A nanobody against an HTH cro/C1-type domain

The binder covers a mostly helical surface of an HTH cro/C1-type domain-containing protein from Enterobacteriaceae. Residues from near the target's N-terminus and from its later helices make up this surface, mixing hydrophobic side chains with charged ones.

Target sequence: MTGYELRLWRKGMNWSSDRAAEELGVSLRTWKVYEKSEKVTRVVELATITLSLAAALPYFEHRKTSKERIVNRIQTLTGSAGLRGRQ

Starting nanobody sequence: QVQLQESGGGLVQAGGSLRLSCAASEHTDSIQIVGWFRQAPGKEREFVAAIYWRSGIAYYADSVKGRFTISRDNAKRTQYLQMSSLKPEDTAVYYCAAMEILLPGFRESLVDYWGQGTQVTVSS

The two are predicted to dock like this:
């Protein structure tokens, strides 16, 4: 994942840089360094997956998303990070 | 269940323009990213363009930057791909795509909904 992709993700969350830094527990300066990086660390990448899942929960509840669909999304998200055991 | 329907494909001369449309069948409040892939005969499907539904921020494959523009109309549940300066290499079936979960990047394996495809043919 590139810093540019991270910025696109943050904007997709409709978050300011300050909000994104707060959610990751880092300084605003550190967050801005992440967005300028050619490649972010795996810790940052895994954090985006976790935050994406948390942001999706209201949509699952509101739309009464099926168990199968929720499982498929979790598998897709964890698969994108290369997590062991998701297969 | 969201269904996507493409329109606007056809035959055009090189240097010409086309506008593709993709309409969703129902509410897209869960849709986070929409975009386009294309597949030329004998080639793998490739990314073309995507737009973040809420922010309106767009991004493009290097091969189409400066020639293609993606946009969306929230009220009509429709996205558009304006294609200009078309080349024979742009000949492909163009697929509308949508994702319900935000992730870094727009990848084929993360697409939740696909359109049926629309043929774009660019003659020399």
């Amino acid at each position: 994942m590139t810093g540019y992709e991270l910025r696109l993700w943050r904007k997709g969350m409709n978050w300011s840089s300050d909000r994104a830094a707060e959610e990751l527990g880092v300084s605003l300066r550190t967050w801005k360094v992440y967005e300028k990086s050619e490649k972010v660390t795996r810790v940052v990448e895994l954090a985006t997956i976790t935050l994406s899942l948390a942001a999706a929960l209201p949509y699952f509840e509101h739309r009464k998303t099926s168990k199968e669909r929720i499982v498929n999304r979790i598998q897709t998200l964890t698969g994108s990070a290369g997590l062991r055991g998701r297969q | 269940q969201v269904q996507l329907q493409e329109s606007g494909g056809g035959l055009v001369q090189a240097g010409g323009s086309l506008r593709l449309s993709c309409a969703a069948s129902e509410h897209t409040d869960s849709i986070q990213i929409v975009g386009w892939f294309r597949q030329a005969p004998g080639k793998e499907r490739e990314f073309v363009a995507a737009i973040y539904w809420r922010s309106g921020i767009a991004y493009y494959a290097d091969s189409v930057k400066g020639r293609f523009t993606i946009s969306r109309d929230n009220a009509k549940r429709t996205q558009y791909l304006q294609m200009s300066s078309l080349k024979p290499e742009d000949t492909a079936v163009y697929y509308c795509a949508a994702m319900e979960i935000l992730l870094p990047g727009f990848r084929e394996s993360l697409v939740d909904y696909w359109g049926q495809g629309t043929q774009v043919t660019v003659s020399s």

Numbering runs sequentially along each chain and follows no antibody scheme. All structures and binding effects here are model predictions, so experiments might show something different. Each trial makes substitutions in the working design, the best binder so far, and is compared with it.

How does Ser30→Phe, in CDR1, alter the starting design's interaction with the target? The predicted interaction is enhanced. The starting design has no reliable docked position, whereas the new ring rests against the target's Tyr59 and Arg63. A broad aromatic face probably gives the loop a foothold that serine cannot. Phe30 is carried forward.

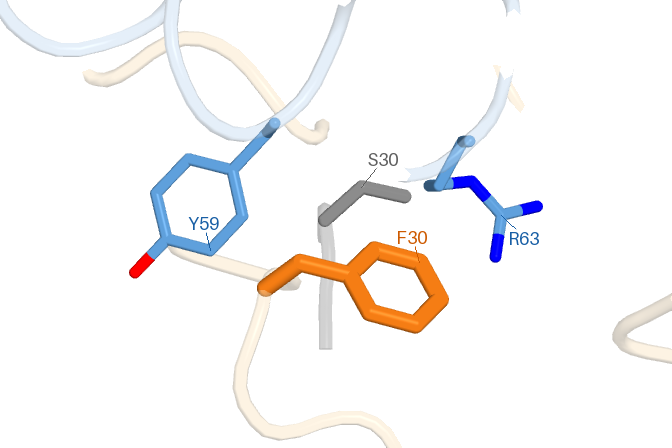
Ser30→Phe beside the target's Tyr59 and Arg63, with the old side chain gray, the new one orange and target residues blue. Each close-up shows one of several predicted models, with close polar atoms joined by dashes; the description keeps to bonds found in a majority of the models.

True or false: would Gln32→Tyr/Tyr59→Met/Leu110→Asn outperform the working design? False, the two are predicted to tie. Binder position 32 stays at the fringe, and Met59 takes over tyrosine's contact with the target's Leu8. Asn110 gives up most of leucine's packing on the target's Arg73, Thr76 and Leu77, but new hydrogen bonds elsewhere may compensate. The working design stays.

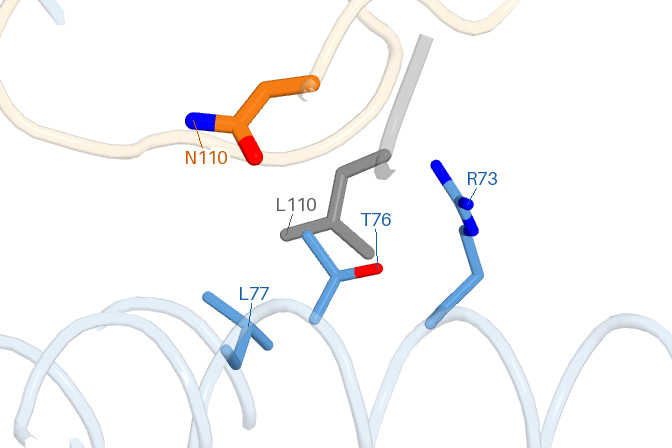
Leu110→Asn with the target's Arg73, Thr76 and Leu77.

Is binding up, down or flat after Asp29→Asn/Phe30→Met? Down, by prediction, and the binder no longer docks convincingly. Its Asp29 only grazes the target's Tyr59, so losing the neighboring ring is the likelier cause, although the two changes are not separated.

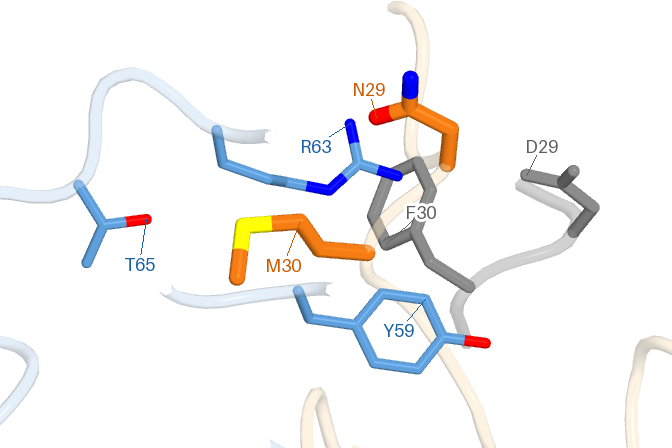
Asp29→Asn/Phe30→Met near the target's Tyr59, Arg63 and Thr65.

What does Phe30→Ala/Ser55→Asp/Ile57→Arg do to the interaction? It loosens the modelled interaction, leaving no dependable pose. The ring disappears again, and two CDR2 residues that lie against the target's Lys11 become charged. Arginine may suit that positive neighbor poorly, but any of the three could be responsible.

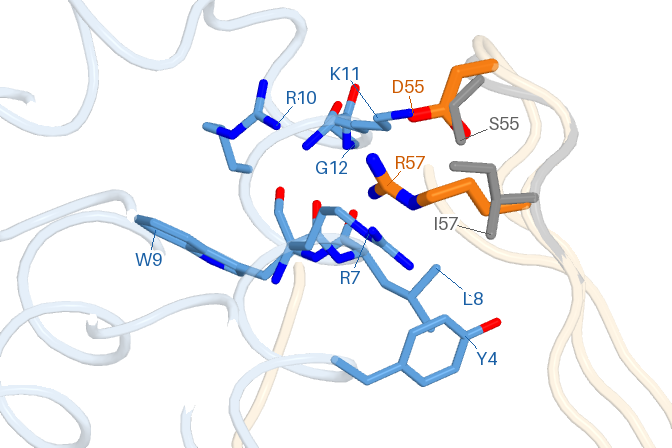
Ser55→Asp/Ile57→Arg, laid onto the earlier design's pose, near the target's Leu8 and Lys11.

If you tried Leu102→Gly, in CDR3, what would you anticipate? A decline in predicted binding. The leucine nestles against the target's Trp9, Gly12 and Met13, while its backbone hydrogen-bonds to Trp9 and Ser52. With glycine, the binder's placement becomes uncertain, probably because the hydrophobic contact vanishes and the loop gains flexibility.

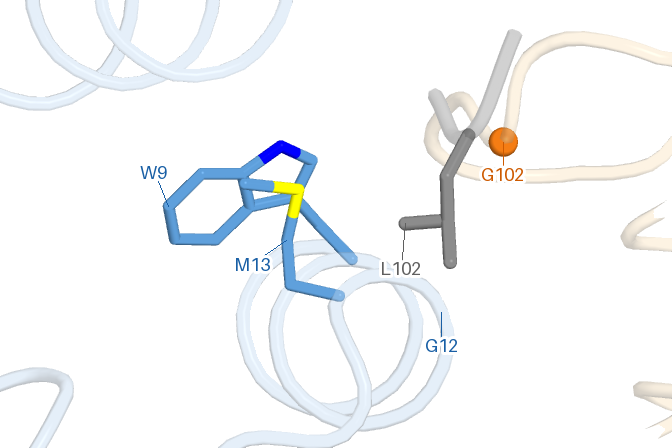
Leu102→Gly with the target's Trp9, Gly12 and Met13.

Is the Ala58→Ile/Arg107→Trp version a better binder than the working design? No, it is predicted to be poorer, and it finds no settled pose. The binder's Ala58 brushes the target's Tyr4, and its Arg107 lies along the target's Arg84. Bulkier replacements may crowd these edges, though the contacts do not establish that.

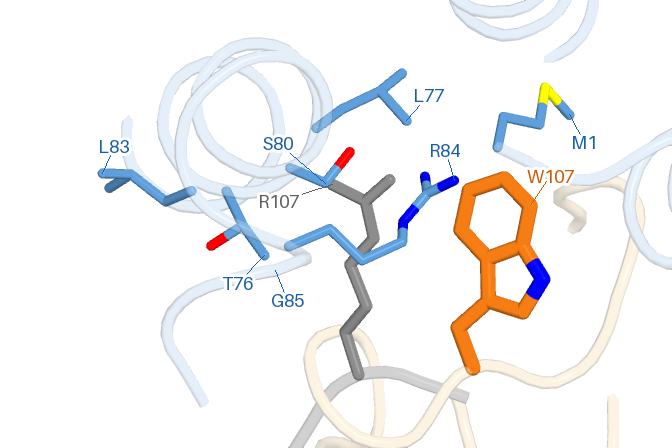
Arg107→Trp near the target's Ser80, Leu83 and Arg84.

How does Ile57→Tyr/Met99→Gln/Asp112→Asn alter the interaction? The computed interaction is enhanced, and the pose shifts. Binder residue 57 keeps its contact with the target's Lys11 but leaves Leu8, and residue 99 makes no lasting contact in either form. Asn112 forfeits aspartate's salt bridges to the target's Arg69 and Arg73. Meanwhile, the binder's Phe30 reaches Arg73 and its Tyr52 hydrogen-bonds to the target's Leu8 backbone. The gain may come from the overall reseating, and all three substitutions are kept.

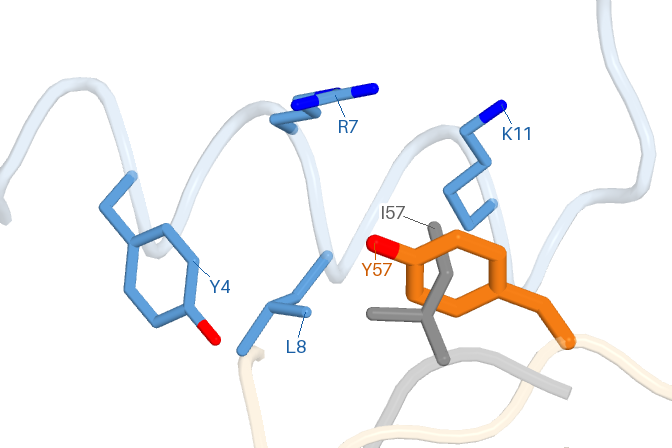
Ile57→Tyr with the target's Leu8 and Lys11.

True or false: would Phe30→Asn outperform the working design? False, it is expected to underperform. In this pose the ring touches the target's Tyr59, Thr65, Arg69 and Arg73, whereas asparagine merely skims Arg69. This single change supports the idea that the site rewards a large, flat side chain.

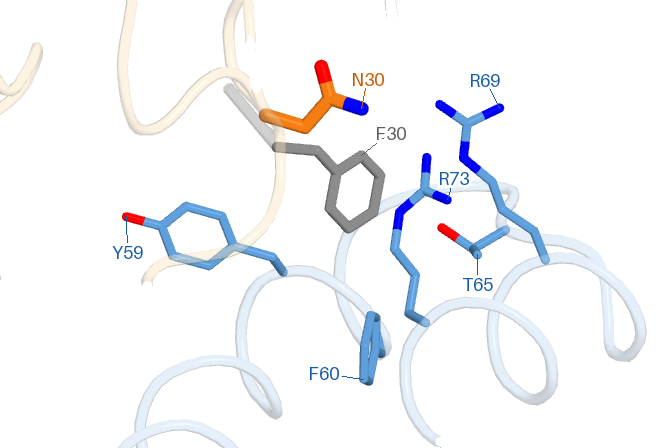
Phe30→Asn among the target's Tyr59, Thr65, Arg69 and Arg73.

Up, down or flat: where does binding go after Glu100→Tyr/Leu102→Ile? Down, in the prediction. The binder's Glu100 forms salt bridges with the target's Arg69 and Arg73, while tyrosine only leans on Arg73. Ile102 preserves leucine's contacts, so lost charge pairing is the more obvious suspect, though hydrogen bonds from the binder's Ser55 and Tyr113 also disappear.

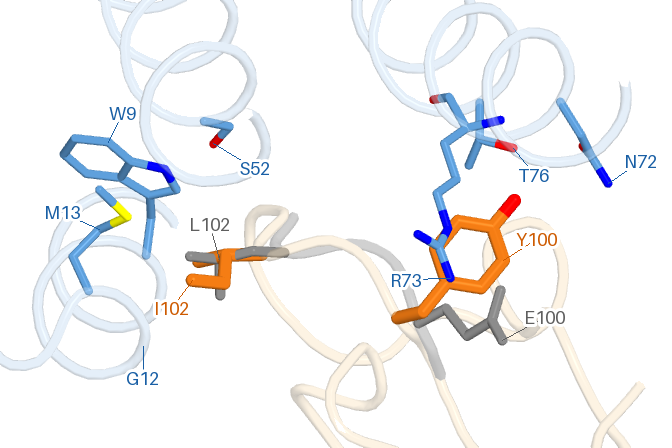
Glu100→Tyr/Leu102→Ile with the target's Gly12, Met13, Ser52 and Arg73.

What does Ser55→Thr/Tyr59→Leu/Pro104→Ser do to the interaction? It loosens the predicted interaction greatly, and no credible pose remains. Three contact points change together: Ser55 hydrogen-bonds to the target's Lys11 backbone, the binder's Tyr59 covers the target's Leu8, and Pro104 sits against the target's Met1 and Glu5. Proline may also hold CDR3 in shape, but the blame cannot be divided.

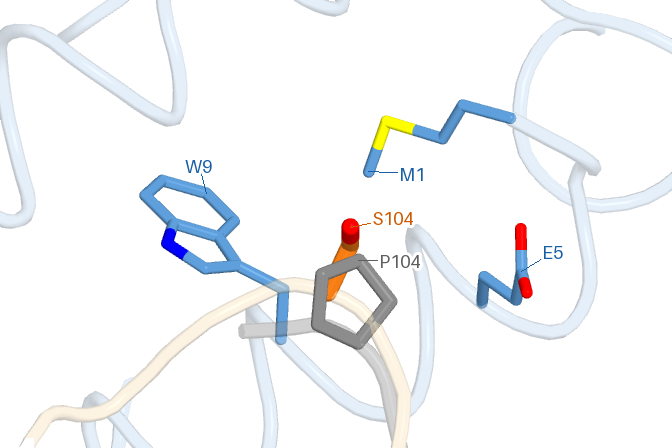
Pro104→Ser with the target's Met1, Glu5 and Trp9.

What would you anticipate from Tyr52→Phe/Leu102→Val/Gly105→Tyr? A predicted improvement. The binder's Phe52 loses tyrosine's hydrogen bond but spreads over the target's Leu8, Lys11 and Gly12, and Val102 retains leucine's contacts. Where glycine offers almost nothing, Tyr105 reaches the target's Glu5 and Ser80 and hydrogen-bonds to the Ser80 backbone. That added surface plausibly helps, as may a new salt bridge from the binder's Glu100 to the target's Arg63. The three enter the working design together.

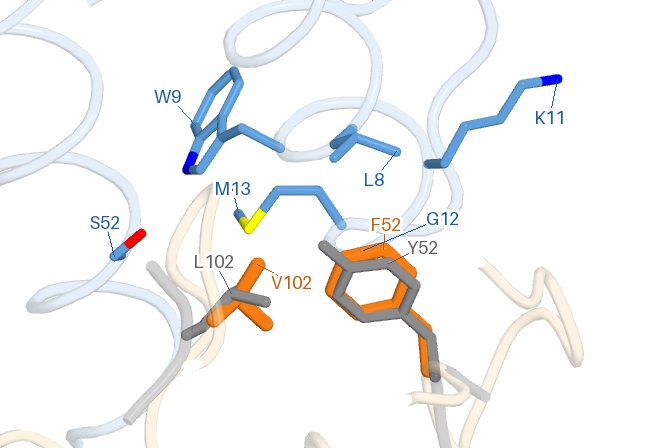
Tyr52→Phe/Leu102→Val with the target's Leu8, Lys11, Gly12 and Met13.

Is the Tyr57→Phe version the better binder? No, the two are on par in the prediction. Either ring lies against the target's Leu8 and Lys11, so the hydroxyl appears dispensable. The working design keeps Tyr57.

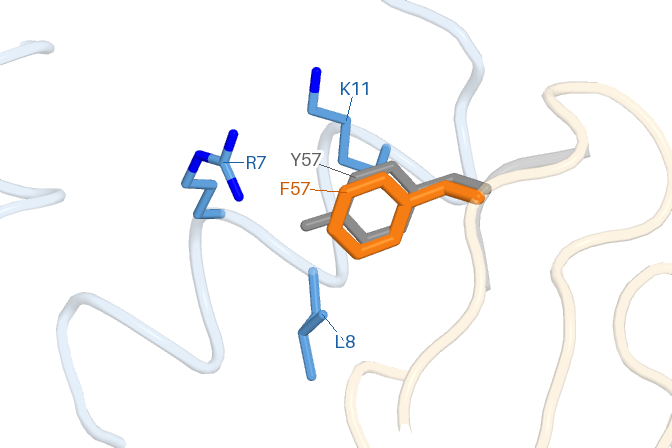
Tyr57→Phe with the target's Arg7, Leu8 and Lys11.

How does Tyr57→His alter the interaction? It leaves the modelled interaction essentially unaltered. The smaller ring lets go of the target's Leu8 but still meets Lys11, suggesting that the Leu8 contact is optional from this position. Tyr57 again stays.

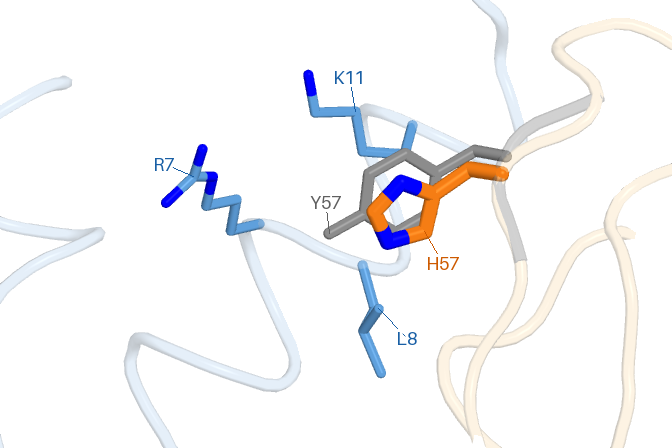
Tyr57→His with the target's Arg7, Leu8 and Lys11.

True or false: would Val102→Ala outperform the working design? False, it is predicted to underperform. Valine fits against the target's Gly12 and Met13, with a backbone hydrogen bond to the target's Ser52. Alanine loses all of these and only brushes Trp9. Like glycine, it seems too small to fill the site.

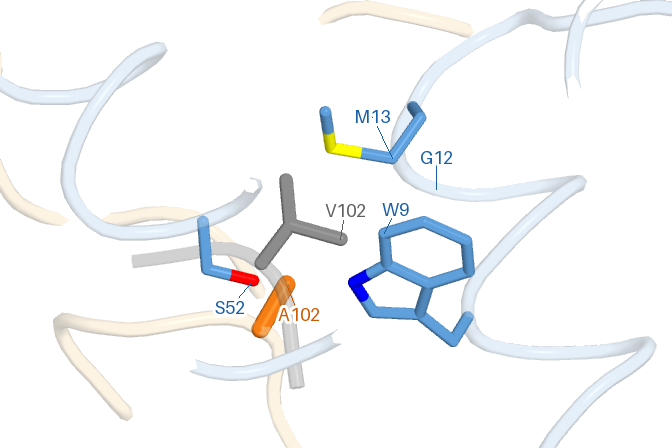
Val102→Ala with the target's Trp9, Gly12, Met13 and Ser52.

Is binding up, down or flat after Phe52→Tyr/Val102→Ile/Pro104→Ser? Predicted binding is down. The binder's Tyr52 regains its hydrogen bond to the target's Leu8 backbone, and Ser104 makes a backbone hydrogen bond with the target's Trp9. However, Ile102 sits only loosely at the target's Gly12, Met13 and Ser52, and proline's contacts with Met1 and Glu5 are gone. The new bonds apparently fail to repay the lost packing.

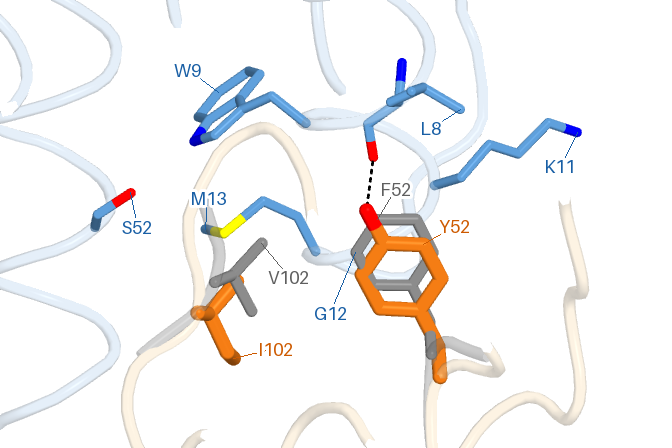
Phe52→Tyr/Val102→Ile with the target's Leu8, Gly12, Met13 and Ser52.

What does Val34→Phe/Tyr57→Phe/Leu110→Thr do to the interaction? It tightens the computed interaction. Binder residue 34 stays clear of the target, Phe57 retains the target's Lys11 but not Leu8, and Thr110 retains Thr76 but not Ser80. Elsewhere, the binder's Glu100 and Tyr113 gain contacts with the target's Arg73. Since Tyr57→Phe alone is neutral, the benefit may be indirect, arising from the other two or from the combination. All three are carried forward.

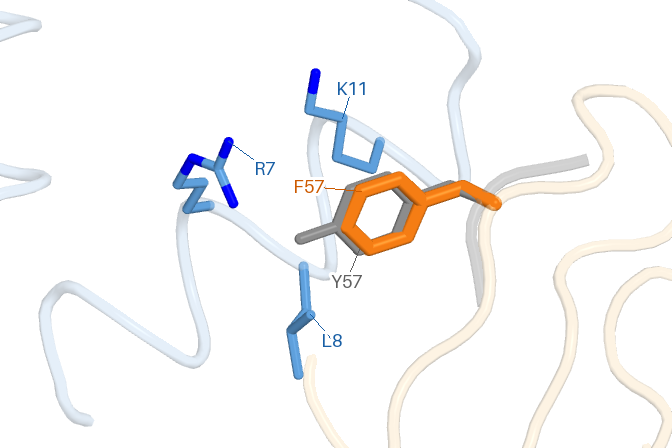
Tyr57→Phe with the target's Arg7, Leu8 and Lys11.

If you tried Phe52→Tyr/Tyr105→Phe/Thr110→Asn, what would you anticipate? A decline, according to the prediction. Binder positions 52 and 110 keep their partners. Tyr105, which by now hydrogen-bonds to the target's Glu45 and rests on Met1, Glu5 and Ser80, gives way to a ring that hardly makes contact. The hydroxyl may anchor it, though this substitution is not tested alone.

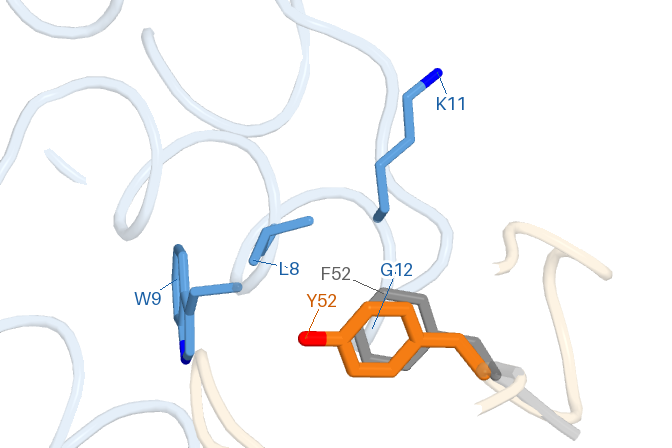
Phe52→Tyr with the target's Leu8, Lys11 and Gly12.

Is the Trp53→Ala/Arg107→Thr version a better binder than the working design? Yes, it is predicted to be better. Neither new residue touches the target steadily, and of the old pair only Arg107 grazes it, at Glu5 and Ser80, so direct contacts do not explain the gain. Trimming may let the loops settle: the binder's Ser55 recovers its hydrogen bond to the target's Lys11 backbone, and its Val102 reaches the target's Trp9. Both substitutions are kept.

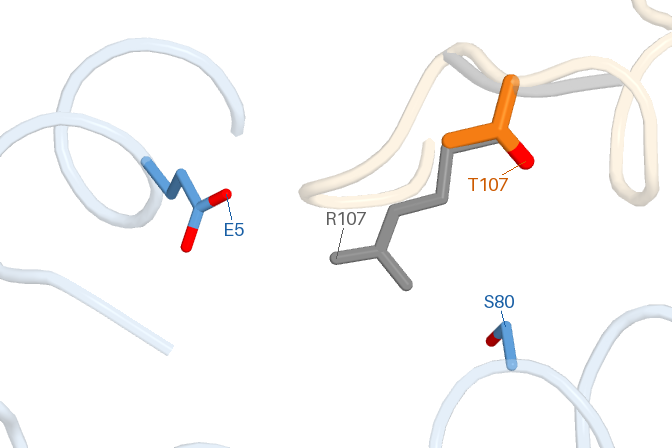
Arg107→Thr near the target's Glu5 and Ser80.

How does Phe30→Ser/Phe52→Tyr/Phe57→Asn alter the interaction? The predicted interaction is greatly diminished. Ser30 holds the target's Tyr59 but loses Arg63, the binder's Tyr52 keeps only the target's Gly12, and Asn57 still meets Lys11. Two CDR3 contacts, with the target's Trp9 and Glu45, also go. Thinning the aromatic packing in two loops at once is a likely cause.

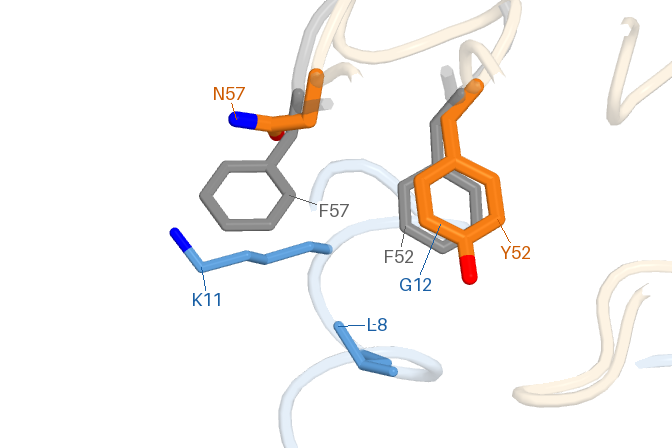
Phe52→Tyr/Phe57→Asn with the target's Leu8, Lys11 and Gly12.

The best design overall is the one produced by Trp53→Ala/Arg107→Thr. It has a confidently modelled interface and is predicted to bind far better than the starting nanobody.

Final sequence: QVQLQESGGGLVQAGGSLRLSCAASEHTDFIQIFGWFRQAPGKEREFVAAIFARSGFAYYADSVKGRFTISRDNAKRTQYLQMSSLKPEDTAVYYCAAQEIVLPYFTESTVNYWGQGTQVTVSS

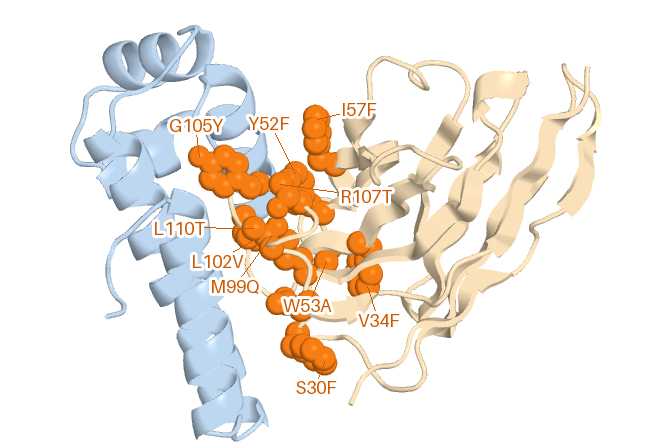
The whole final complex, with the target pale blue, the binder pale orange and side chains that differ from the start as orange spheres.

For this target, the predictions most clearly favor phenylalanine at binder position 30, against the target's Tyr59 and Arg63, and valine or leucine at 102, against Trp9, Gly12 and Met13. Single substitutions support both preferences. In CDR2, the favored arrangement has Phe52 over the target's Leu8, Lys11 and Gly12, Ser55 bonding to the Lys11 backbone, and a ring at 57, whose identity matters little among those tried.

In CDR3, the predictions favor an acidic Glu100 and a hydrogen-bonding Tyr113 facing the target's Arg69 and Arg73, a rigid Pro104 against Met1 and Trp9, and Tyr105 offering its hydroxyl to Glu45. The binder's Ile101 and Leu103 add hydrophobic contact with the target's Ala56 and Leu77, and small residues at binder positions 53 and 107 accompany the best result. These preferences are less certain, resting on grouped substitutions or on contacts alone.

The predictions disfavor losing the ring at binder position 30 or shrinking 102 to alanine or glycine. More tentatively, they argue against removing the charge at 100, the proline at 104 or the hydroxyl at 105, and against trading close packing for extra hydrogen bonds.